Q: The target is a lysozyme inhibitor from Xanthomonadales, possibly one domain of it: MRWTWMLLSALATVHLAGCARDQSDTPTRPFTTEGVHFALTPSAARDCDPETVYEAVIGWRVQRPGRVRVDIRVDGAEGELFARSNEPEGSERTGPWVRRGMWFMLVDRDSGEVLAAQRAGPETCD

The starting nanobody, numbered sequentially along the chain: DVQLVESGGGLVQPGGSLRLSCAASESIFKDYPMAWYRQGPGEQRELVAVIFRSGSTVYADSVKGRFTISRDNAKNMVYLLMSNLRPEDTAVYYCNRPSGGPWGQGTQVTVSS

Predicted starting complex, target first:
Amino acid sequence: MRWTWMLLSALATVHLAGCARDQSDTPTRPFTTEGVHFALTPSAARDCDPETVYEAVIGWRVQRPGRVRVDIRVDGAEGELFARSNEPEGSERTGPWVRRGMWFMLVDRDSGEVLAAQRAGPETCD
Amino acid sequence: DVQLVESGGGLVQPGGSLRLSCAASESIFKDYPMAWYRQGPGEQRELVAVIFRSGSTVYADSVKGRFTISRDNAKNMVYLLMSNLRPEDTAVYYCNRPSGGPWGQGTQVTVSS
């Protein structure tokens, strides 16, 4: 998987050095793996104020053979558990607590593989 | 098997304080953020505060600076310290996780002037 190969590369240089990111394991940019759809709606807060919160609907669809069990985690593949589902497709409403910069990770519960990651926007702020 | 028990409500004068407690089953509490909600007469249930397992918090604007949410992860407990209470804080208060689940009976808070 693309994510697992990236982690192996990072372990050779960053994680083995014991850098400051040991509490959180978030990717450098959003991604989805083949056959996976994962999105926040709305994808962004209304502004760049770090105190601004909003409510999102988090949708997923996983097109894989076999049983699909997913966790939706916040700010890391082992981060806070927002939602858990045994369904290959679904959605969950957060409530008005999503802040710009929060990561949402779709994790295969059985393997620990990160199937997708999305970050609440806006991505850039002036 | 899934349980949420809210307690600590009561009748209080404006400007007073109350501390609400929520005992949650492990299946609701473990690894999840937890929240307090309230529902006033004729109103929809609204989010009051969220606390993450890490201790990070989010508050509704109407309660910022007056309410403090906290959690005890070892005991599966969530608390809401309410200070400087106002008549508009009168509601039934519920705890739950933000992703939903069965609701408890709630605990009534009445702020009478």

A: All structures and changes in binding here come from computation, not measurement.

Q: The first design changes the binder's tyrosine 32 to proline in CDR1, and valine 50 to alanine and serine 54 to tyrosine in CDR2. The parent has no reliable pose, so their contacts are unknown. Gain, loss, or wash?

A: A predicted loss. The pose stays uncertain, and no substitution can be singled out.

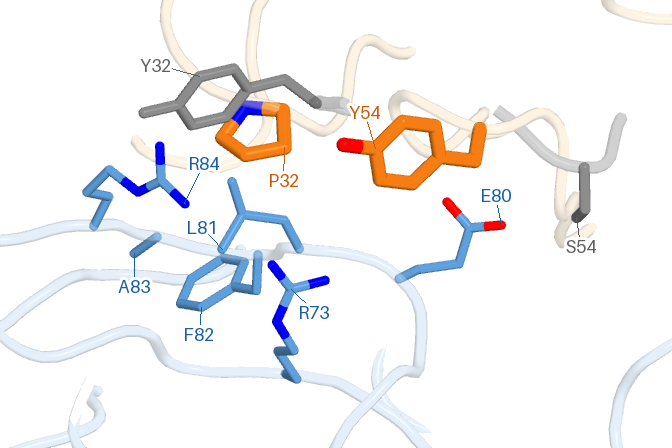
Tyrosine 32 to proline and serine 54 to tyrosine near target Glu80 to Arg84, with old side chains gray, new ones orange and target residues blue. Here and below, any dashes link polar atoms that lie close in one sampled model; the description keeps to bonds found in a majority of the models.

Q: Is phenylalanine 52 to valine, at a CDR2 position with no known contacts, tolerated without loss of affinity?

A: No, predicted affinity falls. The aromatic ring may be useful, but there is no dependable pose to show how.

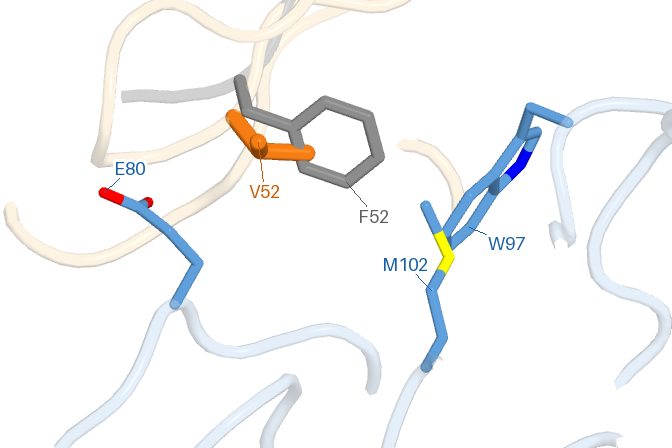
Phenylalanine 52 to valine, with target Glu80, Trp97 and Met102.

Q: Take tyrosine 32 to histidine, serine 54 to alanine and, in CDR3, serine 99 to glutamine, all without established partners. Which way do they push binding?

A: Downward, in the prediction. No clear interface emerges to explain it.

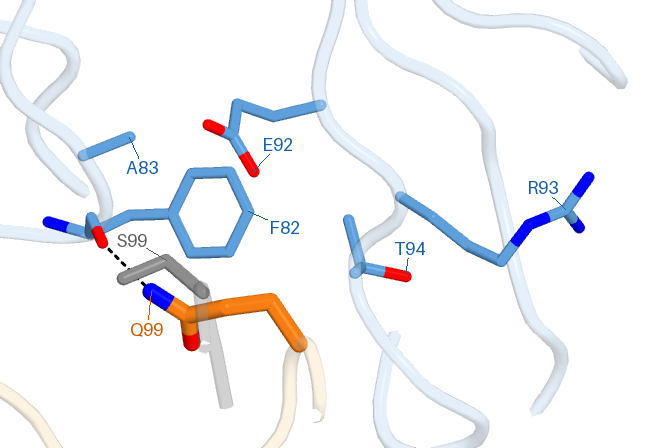
Serine 99 to glutamine, with target Phe82, Ala83 and Glu92 to Thr94.

Q: How would serine 54 to threonine, still with no known contact, change the interaction?

A: It is expected to weaken it. Threonine adds only a methyl branch, and the unsettled pose leaves the cost unexplained.

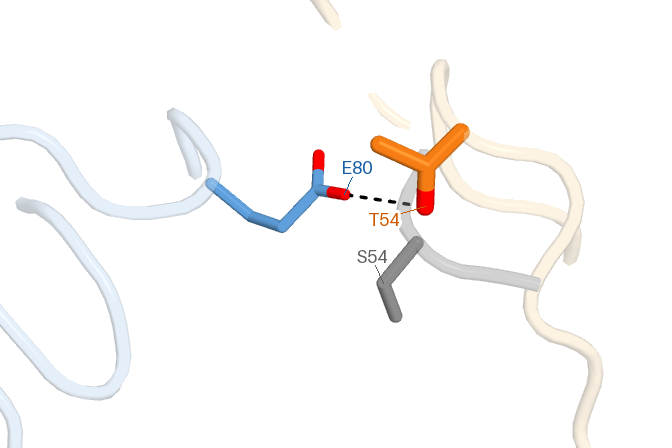
Serine 54 to threonine, with target Glu80.

Q: CDR2's Arg53 has no defined partner either. Would swapping the parent for arginine 53 to asparagine improve our hit?

A: No, it is a lateral move in the model, and the parent stays. Asn53 just grazes target Glu80, and the positive charge seems dispensable.

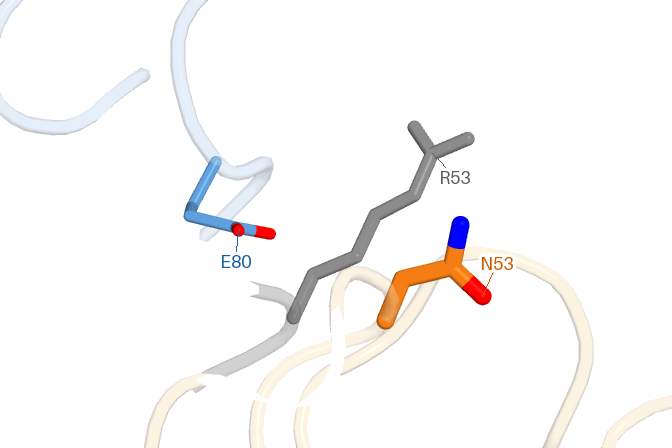
Arginine 53 to asparagine, with target Glu80.

Q: Quick check on serine 54 to alanine alone, its contacts still unknown: gain, loss, or wash?

A: A predicted wash, so the parent is kept. The pose remains uncertain, but the hydroxyl apparently contributes little.

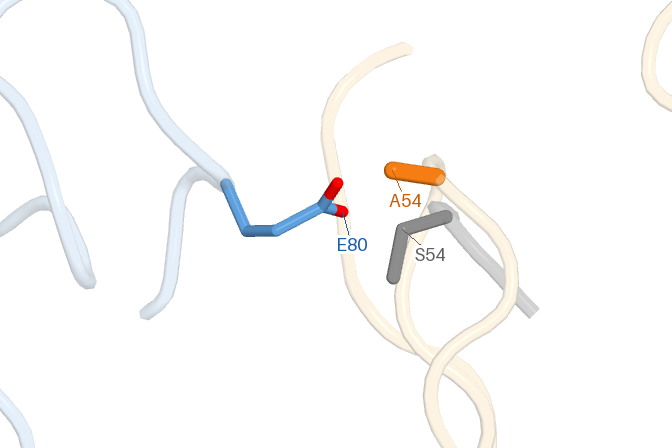
Serine 54 to alanine, with target Glu80.

Q: Are tyrosine 32 to phenylalanine, proline 33 to leucine and arginine 53 to leucine tolerated together? None of the old residues has an assignable contact.

A: Yes, and predicted affinity improves greatly, making this the parent. Binder Phe32 lies against target Leu81, Phe82, Ala83 and Arg84. Leu33 packs against target Phe82 and Trp97 and forms a backbone-to-backbone hydrogen bond with Leu81, while Leu53's backbone bonds to target Glu80.

Nonpolar side chains plausibly suit this greasy patch, and replacing proline frees a backbone NH for bonding. The three share the credit.

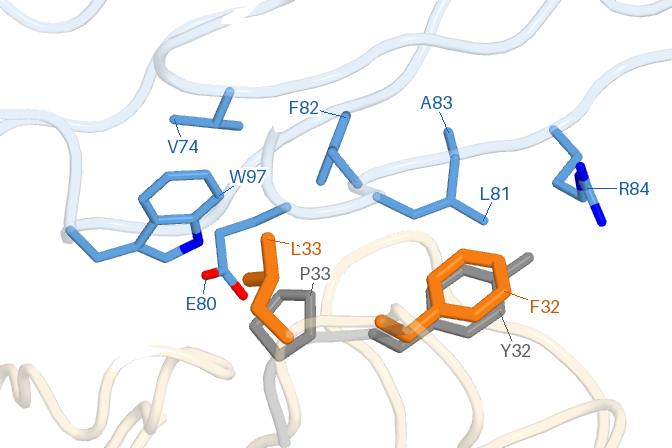
Tyrosine 32 to phenylalanine and proline 33 to leucine, with target Glu80 to Arg84 and Trp97.

Q: Binder Phe32 covers target Leu81 to Arg84. In which direction does phenylalanine 32 to asparagine push binding?

A: Sharply downward, by prediction. Asn32 only brushes target Leu81, which also loses its packing with binder Asp31 and its backbone bond with Leu33. The ring probably both buries nonpolar surface and positions its neighbours.

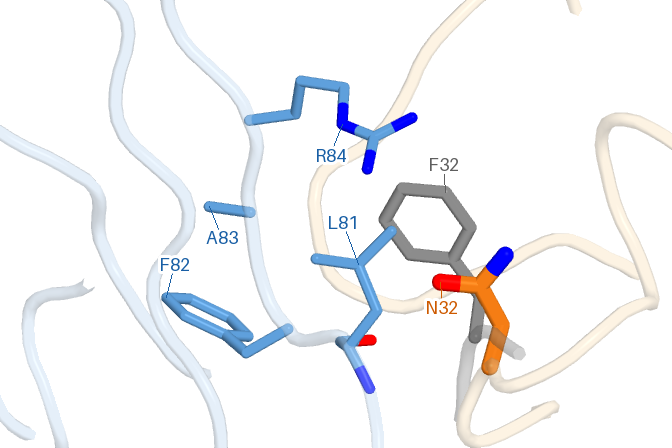
Phenylalanine 32 to asparagine, with target Leu81 to Arg84.

Q: In CDR1, Lys30 hardly reaches target Leu81. How would lysine 30 to glycine change the interaction?

A: It would weaken it greatly, the model says. Gly30 makes no lasting contact, although binder Asp31 gains a salt bridge with target Arg73 and Leu33 gains packing with Glu80. These contacts don't explain the drop; glycine may make the loop too flexible.

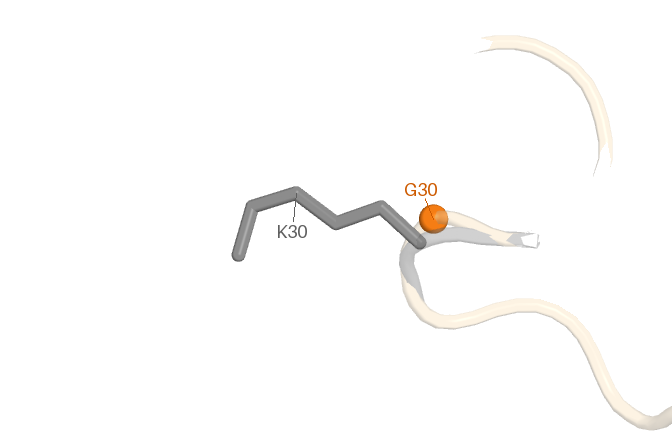
Lysine 30 to glycine, with the old binder laid onto the new pose and no target residue close enough to draw.

Q: Binder Asp31 packs against target Leu81 and pairs backbones with it, Val58 in CDR2 rests on target Trp97, and Ser99 contacts target Phe82 and Ala83, bonding to Phe82's backbone. Would aspartate 31 to proline, valine 58 to methionine and serine 99 to asparagine improve our hit?

A: No, they are a large predicted setback, and the pose becomes unreliable. Proline could disturb the backbone pairing, but any of the three might be responsible.

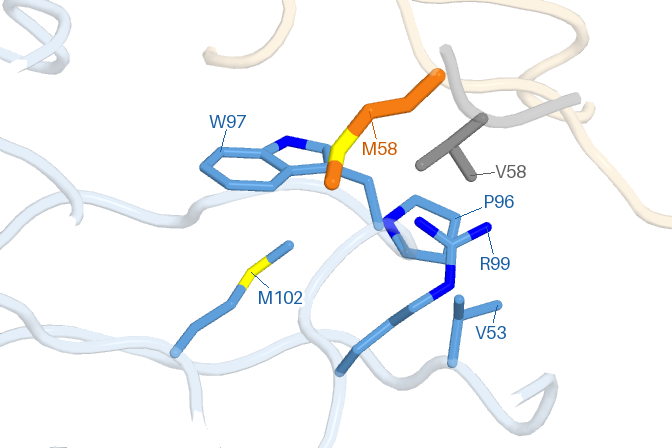
Valine 58 to methionine, with target Val53, Pro96, Trp97, Arg99 and Met102.

Q: Next come leucine 33 to phenylalanine, leucine 53 to tyrosine and valine 58 to glutamine. The old residues respectively meet target Leu81, Phe82 and Trp97; Glu80; and Trp97. Gain, loss, or wash?

A: A heavy computed loss, with no trustworthy pose. The rings may crowd the interface, or glutamine may be too polar beside the tryptophan.

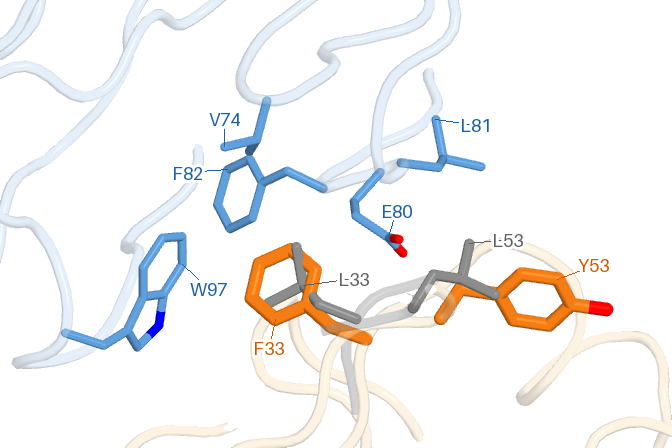
Leucine 33 to phenylalanine and leucine 53 to tyrosine, with target Val74, Glu80 to Phe82 and Trp97.

Q: Are phenylalanine 32 to glycine, leucine 33 to glycine and serine 99 to asparagine tolerated? All three old residues pack against target Phe82, among other partners.

A: No, predicted affinity drops. The glycines only skim target Glu80 and, for Gly32, Leu81. Asn99 keeps the bond and packing with target Phe82 but loses Ala83. Binder Ser54 loses its backbone bond to target Glu80, while Val58 gains target Val53. Lost nonpolar packing is a likely cause, though it is unclear why this costs less than Asn32 alone.

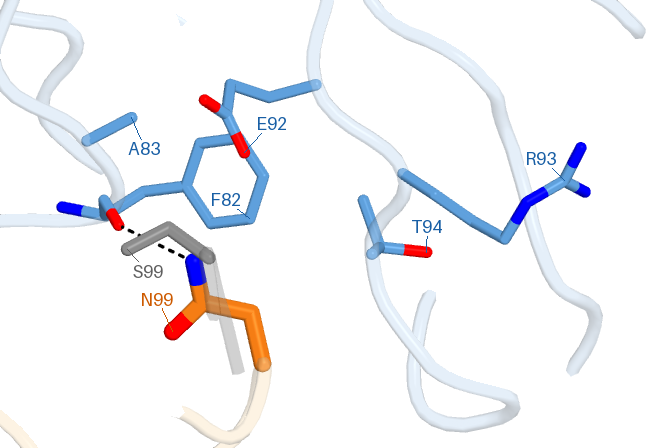
Serine 99 to asparagine, with target Phe82, Ala83 and Glu92 to Thr94.

Q: Binder Phe29 in CDR1 has no stable contact, Lys30 grazes target Leu81, and Leu53's backbone bonds to target Glu80. Where do phenylalanine 29 to leucine, lysine 30 to glycine and leucine 53 to isoleucine push binding?

A: Far downward in the prediction, leaving no clear pose. Gly30 is costly alone, so it may be enough to account for this.

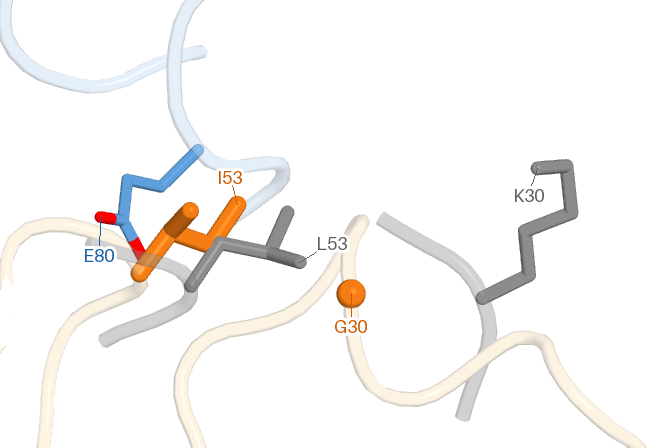
Leucine 53 to isoleucine and lysine 30 to glycine, with target Glu80.

Q: In CDR2, Thr57 bonds through its backbone to target Arg99. How would threonine 57 to asparagine change the interaction?

A: It is predicted to strengthen it, and this becomes the parent. The bond persists, and binder Leu33 gains packing with target Glu80. The new side chain shows no contact of its own, so the benefit may come indirectly from loop shape.

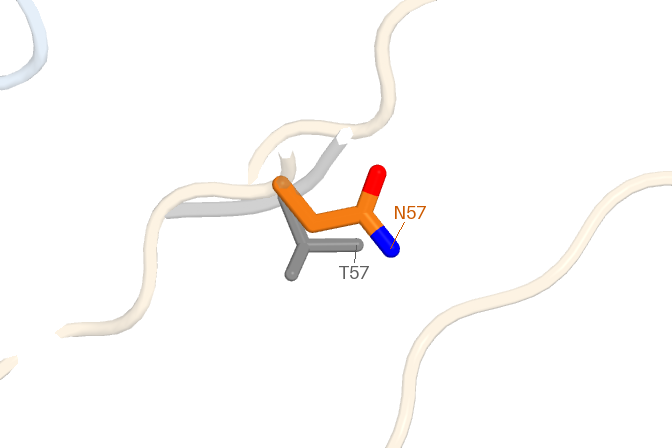
Threonine 57 to asparagine, with no target residue close enough to draw.

Q: Binder Phe52 packs against target Glu80, Trp97 and Met102, while the backbones of Ser54 and Asn57 bond to target Glu80 and Arg99 respectively. Would phenylalanine 52 to leucine, serine 54 to aspartate and asparagine 57 to proline improve our hit?

A: No, the model gives a major setback. Both backbone bonds survive, but Leu52 loses target Trp97 and Met102, and Asp54 puts a negative charge beside target Glu80. Reduced packing and repulsion are both plausible, and the former would fit the loss with Val52.

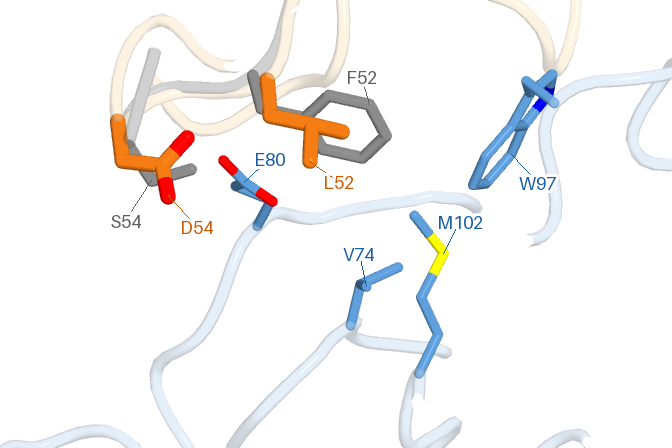
Phenylalanine 52 to leucine and serine 54 to aspartate, with target Val74, Glu80, Trp97 and Met102.

Q: CDR2's Ser56 makes only glancing contact with target Arg99. Serine 56 to asparagine: gain, loss, or wash?

A: A predicted gain, and it is carried forward. Asn56 hydrogen-bonds to target Arg99 through both backbone and side chain. The longer amide suits an arginine donor, apparently outweighing the loss of binder Phe52's packing and Ser54's backbone bond with target Glu80.

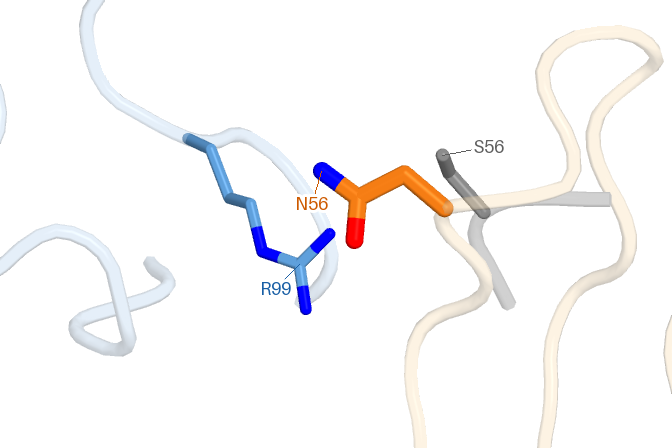
Serine 56 to asparagine, with target Arg99.

Q: Binder Leu33 packs against target Glu80, Phe82 and Trp97 and pairs backbones with Leu81. Is leucine 33 to glutamine tolerated?

A: No, predicted affinity falls steeply and the pose is no longer dependable. A polar amide is probably a poor match for those two aromatic rings.

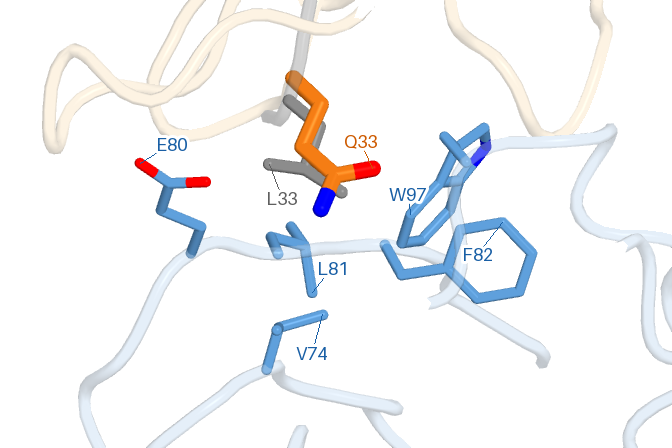
Leucine 33 to glutamine, with target Val74, Glu80 to Phe82 and Trp97.

Q: Which design is best overall?

A: The one carrying Phe32, Leu33, Leu53, Asn56 and Asn57, with a confident modelled interface and far better predicted binding than the start: DVQLVESGGGLVQPGGSLRLSCAASESIFKDFLMAWYRQGPGEQRELVAVIFLSGNNVYADSVKGRFTISRDNAKNMVYLLMSNLRPEDTAVYYCNRPSGGPWGQGTQVTVSS

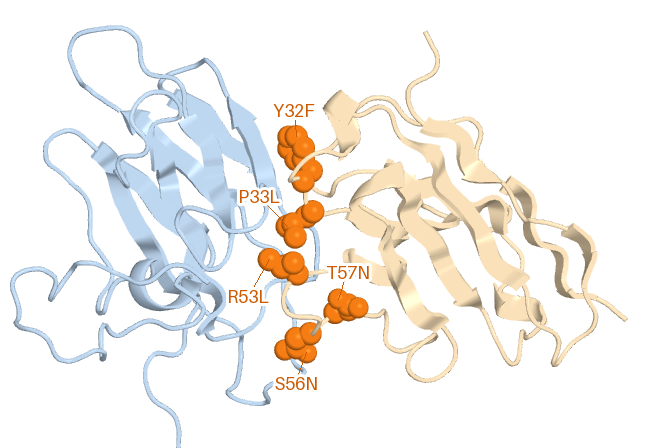
The whole final complex, with the target pale blue, the binder pale orange and side chains that differ from the start as orange spheres.

Q: What does this target want from a binder?

A: The predictions favor nonpolar cover over target Leu81 to Ala83 and Trp97. Binder Phe32 and Leu33 are central, and polar amides at either position fare badly. An aromatic ring at binder 52 covers target Trp97 and Met102, while Leu47, Val50, Val58 and Pro98 also surround that tryptophan.

Hydrogen bonds complete the modelled site: binder backbones at 31 and 33 to target Leu81, Leu53's backbone to Glu80, Ser99 to Phe82's backbone, and asparagines at 56 and 57 to Arg99. Framework Lys64 adds a salt bridge with target Glu51.

The predictions argue against glycine at binder 30 and a smaller side chain at 52. Less certainly, since these come only in combinations, they disfavor proline at 31, bulky rings at 33 and 53, and negative charge beside target Glu80.